Q: The target is a metal ABC transporter ATP-binding protein from Nocardia, possibly one domain of it: MRLSGARLSFGERTLWEGLDLEVEAGEFIAVLGPNGSGKTSMLRMLLGQVALSAGTAEVAGAPARLGNPAIGYVPQQKTIEGGAQLRGVDLVGLGVDGHRWGIGFRGRNHRKRKVAEAISAVGAEQFAYAPLDALSGGEQQRLRVAQALAGDPKVLLCDEPLLSLDLANQRLVSELIDKRRRSHDTAVLFVTHEINPILPLVDRVLYLVDGQFRIGTPDEVMNSETLSELYGTEVDVLRVRGRLVVVGTGDAMDALGESGAAHCHGENRHNHGAHRSEARA

The starting design is a 63-residue minibinder: MSEEELNEYYREWAKEFDLETLEALEADLEDTLREYGFFLKPNYDYMLEEAQQEIAEKRRRQQ

Folding the sequences together gives this model.
């Protein structure tokens, strides 16, 4: 995947510009930033739903466009309403580009084989025939990953795929995505507001704030100097037992997606010298 | 593949399901489109259209 001088604007508002990014096969990229920074709009652009205002974007050697078979998409975990009775196998089947194999028996057999392979890839054999509303959020999300894998993508776009999952399921789902990218050289763009669950898996971070961006390894981007420059205000980044803790002004805390009086995932905060949190609501 | 061929492929695909399953598929596709405001895969337009047509056909036959 390649972006060259890429700019995305809506009317007078530019979300980001001058973006140069080359993603290698099998590379895991975390896309971070506050709400409204253009993270979801970047995914929509790569899917061909939104045109660039300047520059170019290529996915698997083709321009970003509608109907690119090289892209798999993992949506945010959603509340199931009308589709709750849908079986896992039928959900995964939505991800197959079987129309490329022709009409009738040949296309149907290809689709069924791809569904079975995708279900096996996420370890869902025991629950794939159950209705979605009989499954846990973690099981449902595994089936959504299988749906995205069923088309054998070269690029996997993930939109908050761990949101609302407990810690065990966050680990399970993120490890499935990491296993796939390593075994099939699938490039991953992982949009999230919470880097800590995936931090060991990330090759590079793309951090977006107010039309500005930084690209680099987690160490190059997730530090006090870089984030303070990017936000235009003082931001402290601390490493506590291998976890990143980000502390800033109230506006910076809101922009980072952290809130609440307790802590940003709780387990790594300590009471000694807790001066960082008193500055914010 | 042409637009006509895509419609034919997804028409045959929709016929593989009973009415209850088609209604669940339609609902999932509509919920996804409503929540995200765009299609997760480009083929979902054809899937949704052909599922809706097959639902209408199957409901008519029940009369």
């Amino acid at each position: 995947m390649r972006l060259s001088g890429a700019r995305l604007s809506f009317g007078e508002r530019t979300l980001w510009e001058g973006l140069d990014l080359e993603v290698e096969a099998g590379e895991f990229i975390a896309v971070l930033g506050p709400n409204g920074s253009g993270k979801t709009s970047m995914l929509r652009m790569l899917l061909g739903q939104v045109a660039l205002s300047a520059g170019t974007a290529e996915v698997a050697g083709a321009p970003a466009r509608l109907g690119n078979p090289a892209i798999g998409y993992v949506p945010q975990q959603k509340t199931i309403e009308g589709g709750a009775q849908l079986r896992g196998v039928d959900l995964v089947g939505l991800g197959v580009d079987g129309h490329r194999w022709g009409i009738g028996f040949r296309g149907r057999n290809h689709r069924k084989r791809k569904v079975a392979e995708a279900i096996s890839a996420v370890g869902a054999e025991q629950f794939a025939y159950a209705p979605l509303d009989a499954l846990s959020g973690g099981e449902q999300q595994r089936l959504r990953v299988a749906q995205a894998l069923a088309g054998d993508p070269k690029v996997l776009l993930c939109d908050e795929p761990l949101l609302s999952l407990d810690l065990a399921n966050q680990r399970l789902v993120s490890e499935l995505i990491d296993k796939r990218r390593r075994s099939h050289d699938t490039a991953v763009l992982f949009v999230t507001h919470e880097i800590n669950p995936i931090l060991p898996l990330v090759d590079r971070v793309l951090y977006l704030v107010d039309g500005q961006f930084r690209i680099g390894t987690p160490d190059e981007v997730m530090n006090s100097e870089t984030l303070s420059e990017l936000y235009g205000t003082e931001v402290d980044v601390l490493r506590v037992r291998g976890r990143l803790v980000v502390v800033g002004t109230g506006d910076a805390m809101d922009a980072l997606g952290e809130s609440g009086a307790a802590h940003c995932h709780g387990e790594n905060r300590h009471n000694h010298g807790a001066h960082r949190s008193e500055a914010r609501a | 593949m042409s637009e006509e061929e895509l419609n034919e492929y997804y028409r045959e695909w929709a016929k593989e399901f009973d009415l209850e399953t088609l209604e669940a598929l339609e609902a999932d596709l509509e919920d996804t489109l409503r929540e995200y405001g765009f299609f997760l895969k480009p083929n979902y337009d054809y899937m949704l259209e052909e599922a809706q047509q097959e639902i209408a056909e199957k409901r008519r036959r029940q009369q």

Where do they meet?

A: The binder's first helix lies against target His99, Ile103 and Arg111. Its second crosses target Leu86 and the loop from Pro75 to Gly82, and the following binder loop reaches target Tyr73. All three binder helices touch target Leu94. Every structure and binding verdict here is computed rather than measured.

Q: Each round builds on the best design so far, the parent sequence. In what direction, if any, would Pro42Tyr move binding?

A: Sharply downward, by prediction. Binder Pro42 sits at the start of helix 3, against target Gly67. The variant cannot be placed reliably, so its contacts are unknown. A compact proline may suit both the helix start and this close approach to the target backbone better than a bulky tyrosine.

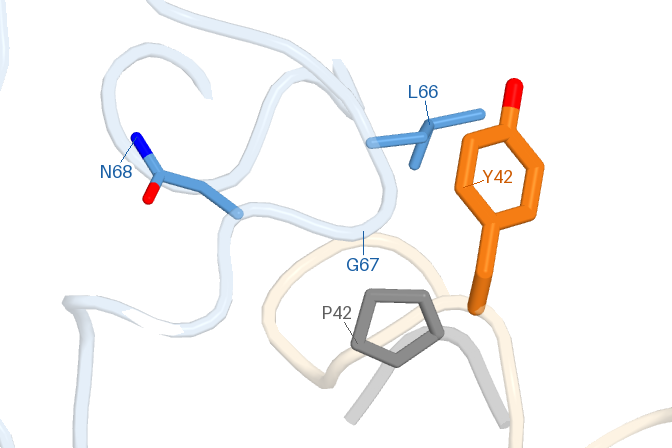
Pro42Tyr is laid onto the parent's pose, with the old side chain gray, the new one orange and target Leu66, Gly67 and Asn68 blue. Each close-up shows one of several predicted models, with close polar atoms joined by dashes; some don't hold up in repeat predictions, and the text doesn't count them.

Q: Is Asp31Ser a gain, a loss or neutral?

A: A predicted loss. Binder Asp31, in helix 2, hydrogen-bonds to the backbone of target Gly82. Serine is shorter and uncharged and may not keep that bond, though the modelled complex is too uncertain to tell.

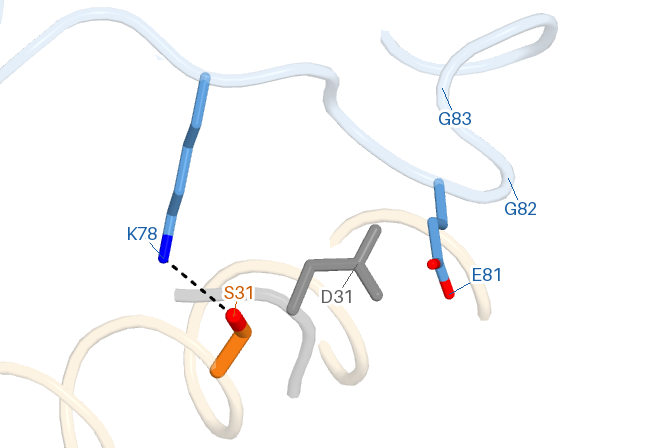
Asp31Ser is shown with target Lys78, Glu81, Gly82 and Gly83.

Q: Is Glu8Met+Trp13Gln harmful or helpful to the complex?

A: Very harmful, as modelled. In binder helix 1, Glu8 rests on target Ile103, while Trp13 lies against target Leu94 and Arg111. No dependable arrangement emerges for the variant. Losing the broad tryptophan ring is a plausible cause, but this round does not separate the substitutions.

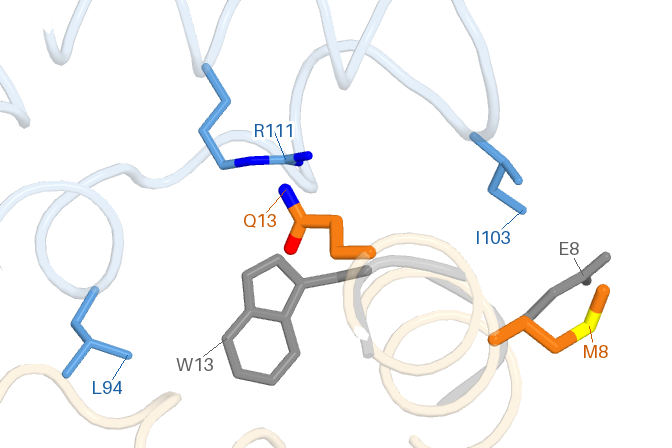
Glu8Met+Trp13Gln is overlaid on the parent's pose beside target Leu94, Ile103 and Arg111.

Q: Should Leu25His be carried forward?

A: No; it is predicted to undermine binding badly. Binder Leu25, in helix 2, contacts target Leu86, Asp90 and Leu94. The histidine's position is unresolved, but a polar ring probably fits poorly against two leucines.

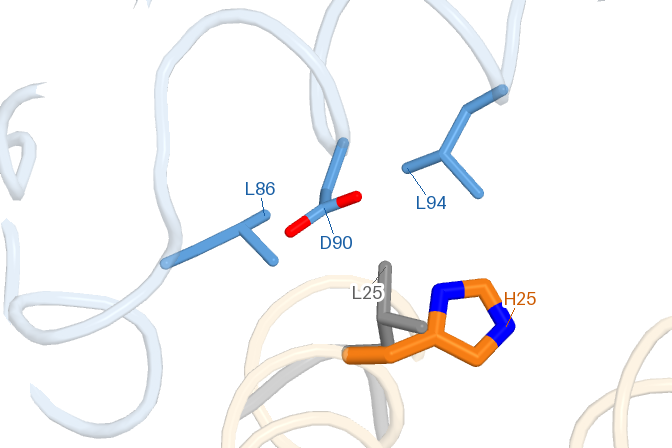
Leu25His is laid onto the parent's pose near target Leu86, Asp90 and Leu94.

Q: What's the binding verdict on Ala24Val+Asp28Ala?

A: Unfavorable: weaker predicted binding. Both original residues touch target Leu86 from helix 2, and Asp28 forms a salt bridge with target Arg144. Alanine cannot make that bridge, and valine suits a helix less well than alanine. Either could matter, and there is no trustworthy structure to consult.

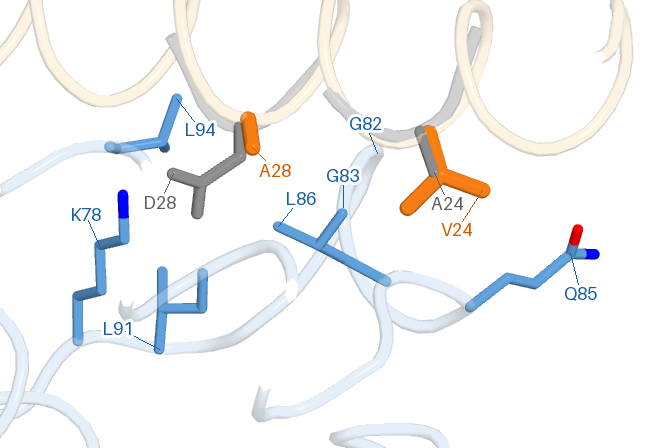
Ala24Val+Asp28Ala is overlaid on the parent's pose near target Gly82, Gln85, Leu86 and Leu91.

Q: Which way, if any, would Trp13Ile move binding?

A: Steeply downward, in the prediction. Here binder Trp13 changes alone, so it appears important in its own right. The new contacts are uncertain, but isoleucine, like glutamine earlier, lacks a flat ring to span target Leu94 and Arg111. Being hydrophobic is apparently not enough.

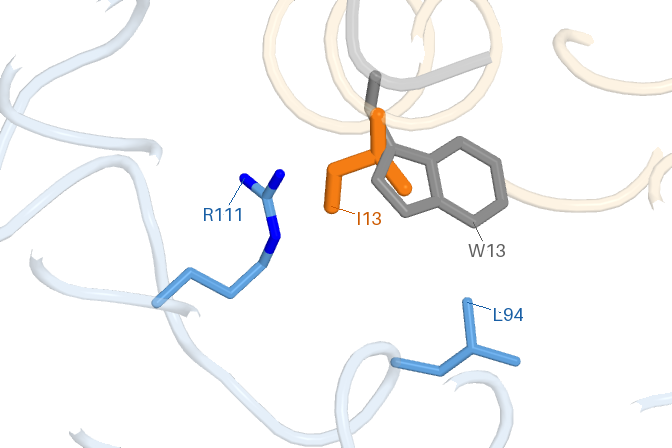
Trp13Ile is shown with target Leu94 and Arg111.

Q: How would you label Glu20Val+Phe38Leu: gain, loss or neutral?

A: Loss, as computed. Binder Glu20, in helix 2, only grazes target Gln85, whereas the loop residue Phe38 nestles against target Arg44, Gln49 and Tyr73. That makes the lost aromatic ring the likelier cause, though the substitutions come together and the variant's placement is unclear.

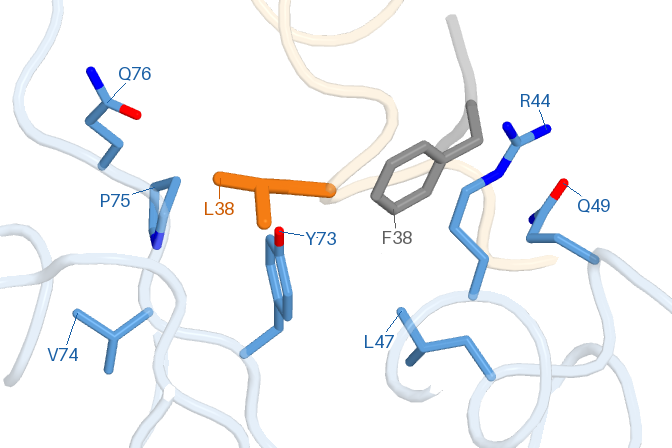
Phe38Leu is laid onto the parent's pose among target Arg44, Leu47, Gln49 and Tyr73.

Q: Does Glu20Asn+Ala24Leu help or harm the complex?

A: It is predicted to harm it greatly. Binder helix 2 loses a charge near target Gln85 and gains bulk beside target Leu86. No reliable complex results, and the modest original contacts do not explain so large a drop.

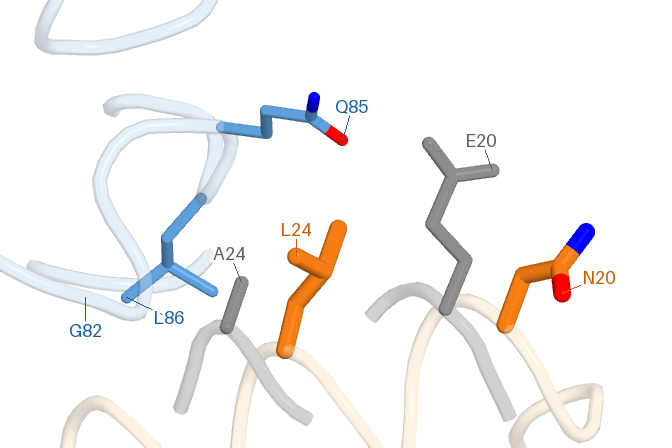
Glu20Asn+Ala24Leu is shown with target Gly82, Gln85 and Leu86.

Q: Should Phe17His go into the parent sequence?

A: No; expected binding is far weaker, so the starting design remains the parent. Binder Phe17, in the loop after helix 1, just brushes target Asp90, which hardly accounts for the result. It may brace the binder's own fold, but without a credible model of the variant that is conjecture.

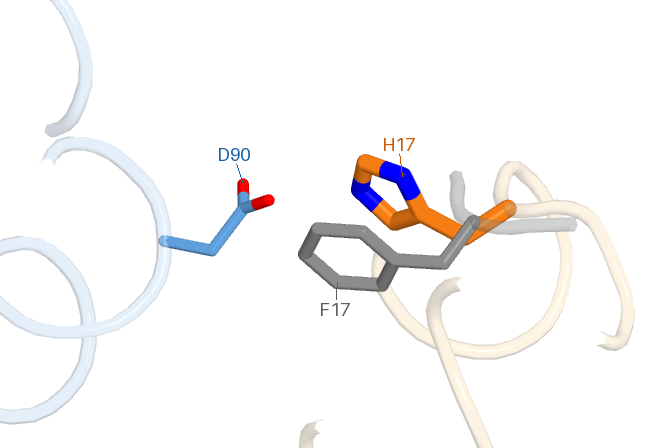
Phe17His is overlaid on the parent's pose beside target Asp90.

Q: What's the verdict on Asp31Ser+Tyr44Gln?

A: Favorable: stronger predicted binding, and this becomes the parent sequence. Binder Ser31 hydrogen-bonds to target Lys78 instead of Gly82. In helix 3, Tyr44 leans on target Leu94 and bonds to target Gln147; its replacement, Gln44, bonds to the backbone of that leucine. Binder Tyr9 and Lys41 also gain bonds to the backbones of target Gly107 and Ile71, respectively.

Since Asp31Ser alone fares worse, Tyr44Gln seems to make the difference, on its own or in concert with the serine. Its slimmer, flexible side chain may let the binder settle differently.

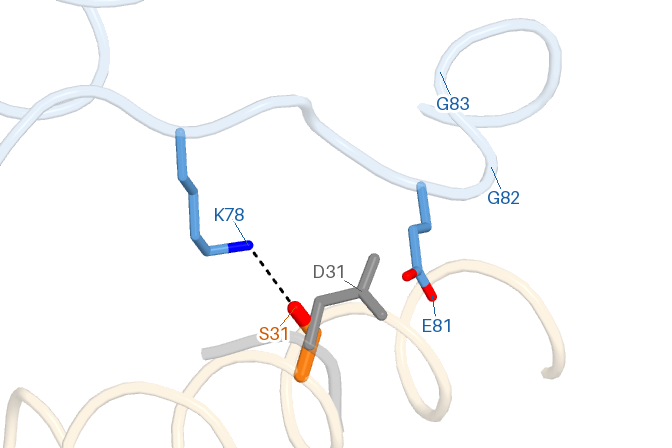
Asp31Ser is shown beside target Lys78, Glu81, Gly82 and Gly83.

Q: In what direction, if any, would Glu20His move binding?

A: Predicted binding stays about level, and the parent is kept. Binder His20 sits more fully against target Gln85 than glutamate does. Meanwhile the bond to target Lys78 passes from binder Ser31 to Thr32, and Tyr9 loses its bond to target Gly107. These changes may simply cancel.

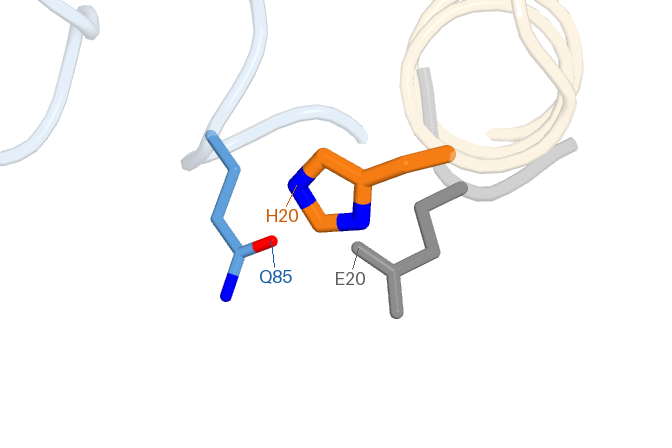
Glu20His is shown with target Gln85.

Q: Does Leu40Lys count as a gain, a loss or neutral?

A: A loss in modelled binding. Binder Leu40, in the loop before helix 3, lies against target Tyr73, while lysine only skims that ring and target Gly67 and Asn68. Neighboring binder Lys41 also loses its bond to target Ile71. The aromatic surface seems to prefer a nonpolar partner to a charged one.

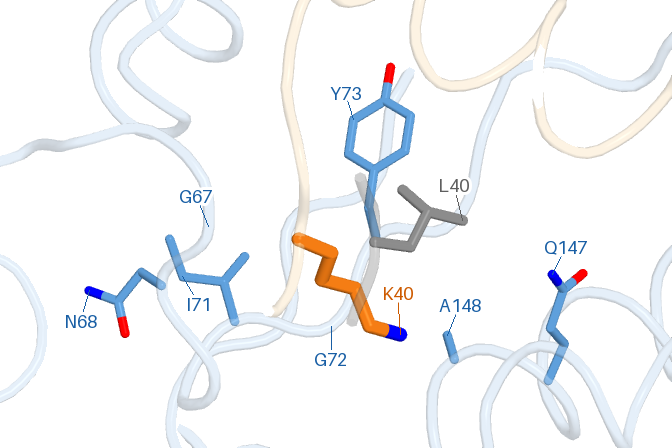
Leu40Lys is shown near target Gly67, Asn68, Ile71 and Tyr73, with the old binder laid onto the new pose.

Q: Is Ala24Leu by itself harmful or helpful?

A: Helpful, by prediction, and it joins the parent sequence. Binder Ala24 touches target Gly82 and Leu86; leucine reaches across target Gly83, Gln85 and Leu86, plausibly covering more surface. Binder Ala27 and Asp28 also pick up contacts, although Tyr10 loses its bond to target His99.

The same leucine fares very badly alongside Glu20Asn in the starting design, so that drop may reflect the asparagine, the different parent or both.

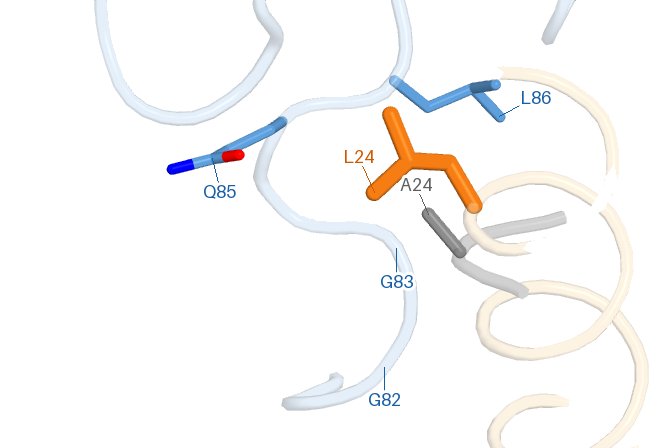
Ala24Leu is shown with target Gly82, Gly83, Gln85 and Leu86.

Q: Should Ala27Arg+Asp28Tyr be carried forward?

A: Yes; the pair is predicted to boost binding and enters the parent sequence. Binder position 28 gives up its salt bridge with target Arg144, but tyrosine settles among target Ile80, Gly83, Leu86, Leu91 and Leu94, with a backbone-to-backbone hydrogen bond to target Glu81. Binder Ser31 now bonds to that glutamate's backbone too.

Arg27 makes only glancing contact with target Glu81 and Gly82, whereas Ala27 rests on that glycine. The contacts suggest that the benefit comes from a ring filling a hydrophobic patch, though neither substitution is tested alone.

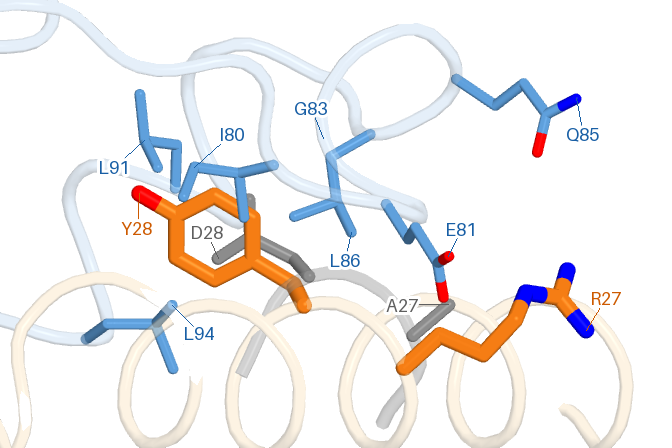
Ala27Arg+Asp28Tyr is shown with target Ile80, Glu81, Leu86, Leu91 and Leu94.

Q: What's the binding verdict on Leu6Gln+Tyr36Ser?

A: Unfavorable: much weaker computed binding. In helix 1, Gln6 touches target His99 just as Leu6 does. In helix 2, however, Tyr36 lies along target Pro75, Lys78 and Ile80 and bonds to the backbones of target Gln76 and Lys78. Serine loses all of this and scarcely reaches target Arg44, while binder Tyr28 loses its bond to target Glu81. Shortening residue 36 probably loosens the hold on this whole loop, though Leu6Gln may contribute.

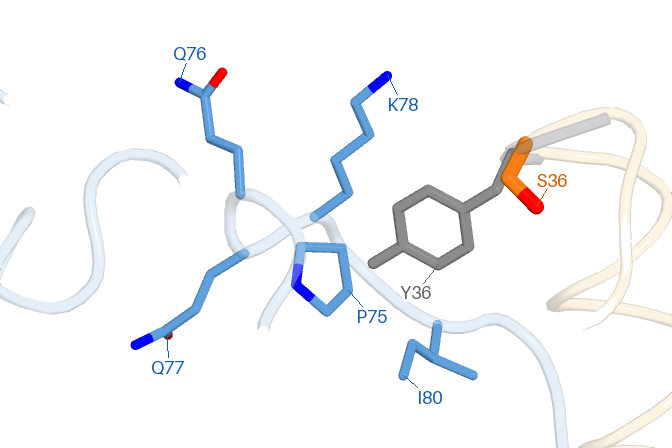
Tyr36Ser is shown with target Pro75, Gln76, Lys78 and Ile80.

Q: Which way, if any, would Tyr9Ala+Arg27Lys move binding?

A: Neither way appreciably, as predicted, so the parent stands. Binder Tyr9, in helix 1, contacts target Gly98, Gly102 and Gly107 and hydrogen-bonds to target Arg111. Alanine touches target Trp101 instead, and Lys27 lies against target Glu81 more fully than arginine does. Binder Leu6 and Tyr10 gain contact with target Gly98, and Tyr10 with target Trp101, which may make up for the missing ring.

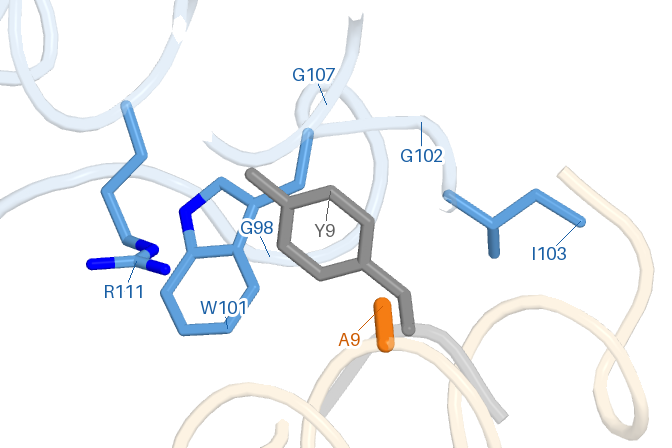
Tyr9Ala is shown with target Gly98, Trp101, Gly102, Gly107 and Arg111.

Q: Is Tyr28Phe+Tyr36Phe a gain, a loss or neutral?

A: A predicted loss. Each binder ring sheds a hydroxyl. Phe28 keeps the contacts of Tyr28. Phe36 still touches target Pro75 and Lys78, and its own backbone bonds to target Arg44, but it loses contact with target Ile80 and the bonds to the target loop's backbone. The hydroxyl at position 36 is therefore the likelier to matter, although the pairing leaves that unproven.

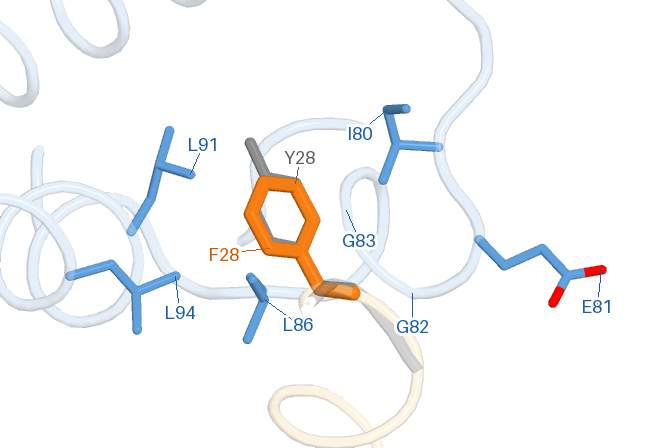
Tyr28Phe is shown with target Ile80, Glu81, Leu86, Leu91 and Leu94.

Q: Which design comes out best overall?

A: The one carrying Ala24Leu+Ala27Arg+Asp28Tyr+Asp31Ser+Tyr44Gln. Its interface is confidently modelled, and its predicted binding is far better than the starting design's.

Its sequence is: MSEEELNEYYREWAKEFDLETLELLERYLESTLREYGFFLKPNQDYMLEEAQQEIAEKRRRQQ

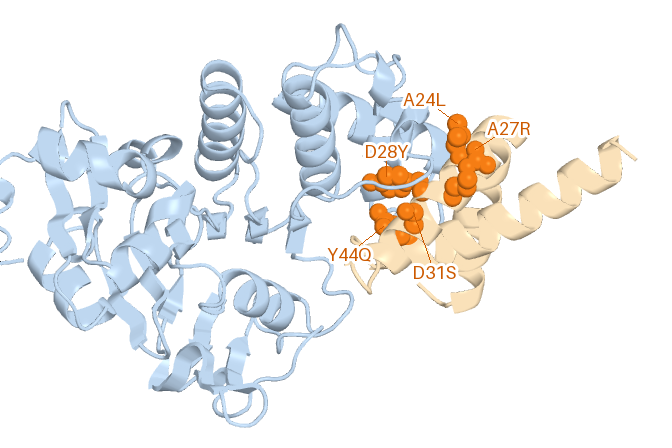
The whole final complex shows the target in pale blue and the binder in pale orange, with side chains that differ from the start as orange spheres.

Q: What does this target want from a binder?

A: The predictions favor hydrophobic cover over target Leu86, Leu91 and Leu94, supplied by leucines at binder positions 24 and 25, an aromatic ring at 28 and tryptophan at 13. Around that core they favor hydrogen bonds to the target backbone, from Tyr36 and from Gln44 paired with Ser31. Near target Tyr73 and Gly67, they favor keeping binder Phe38, Leu40 and Pro42. Binder positions 9, 20 and 27 appear more forgiving, at least toward alanine, histidine and lysine, respectively.

They disfavor histidine at binder position 17 or 25, lysine at 40, tyrosine at 42, a smaller side chain at 13, and the variants that strip Tyr36 of its ring or hydroxyl. Context also counts: Ser31 and Leu24 each appear in both a predicted loss and a predicted gain, so each is best judged together with the rest of the sequence.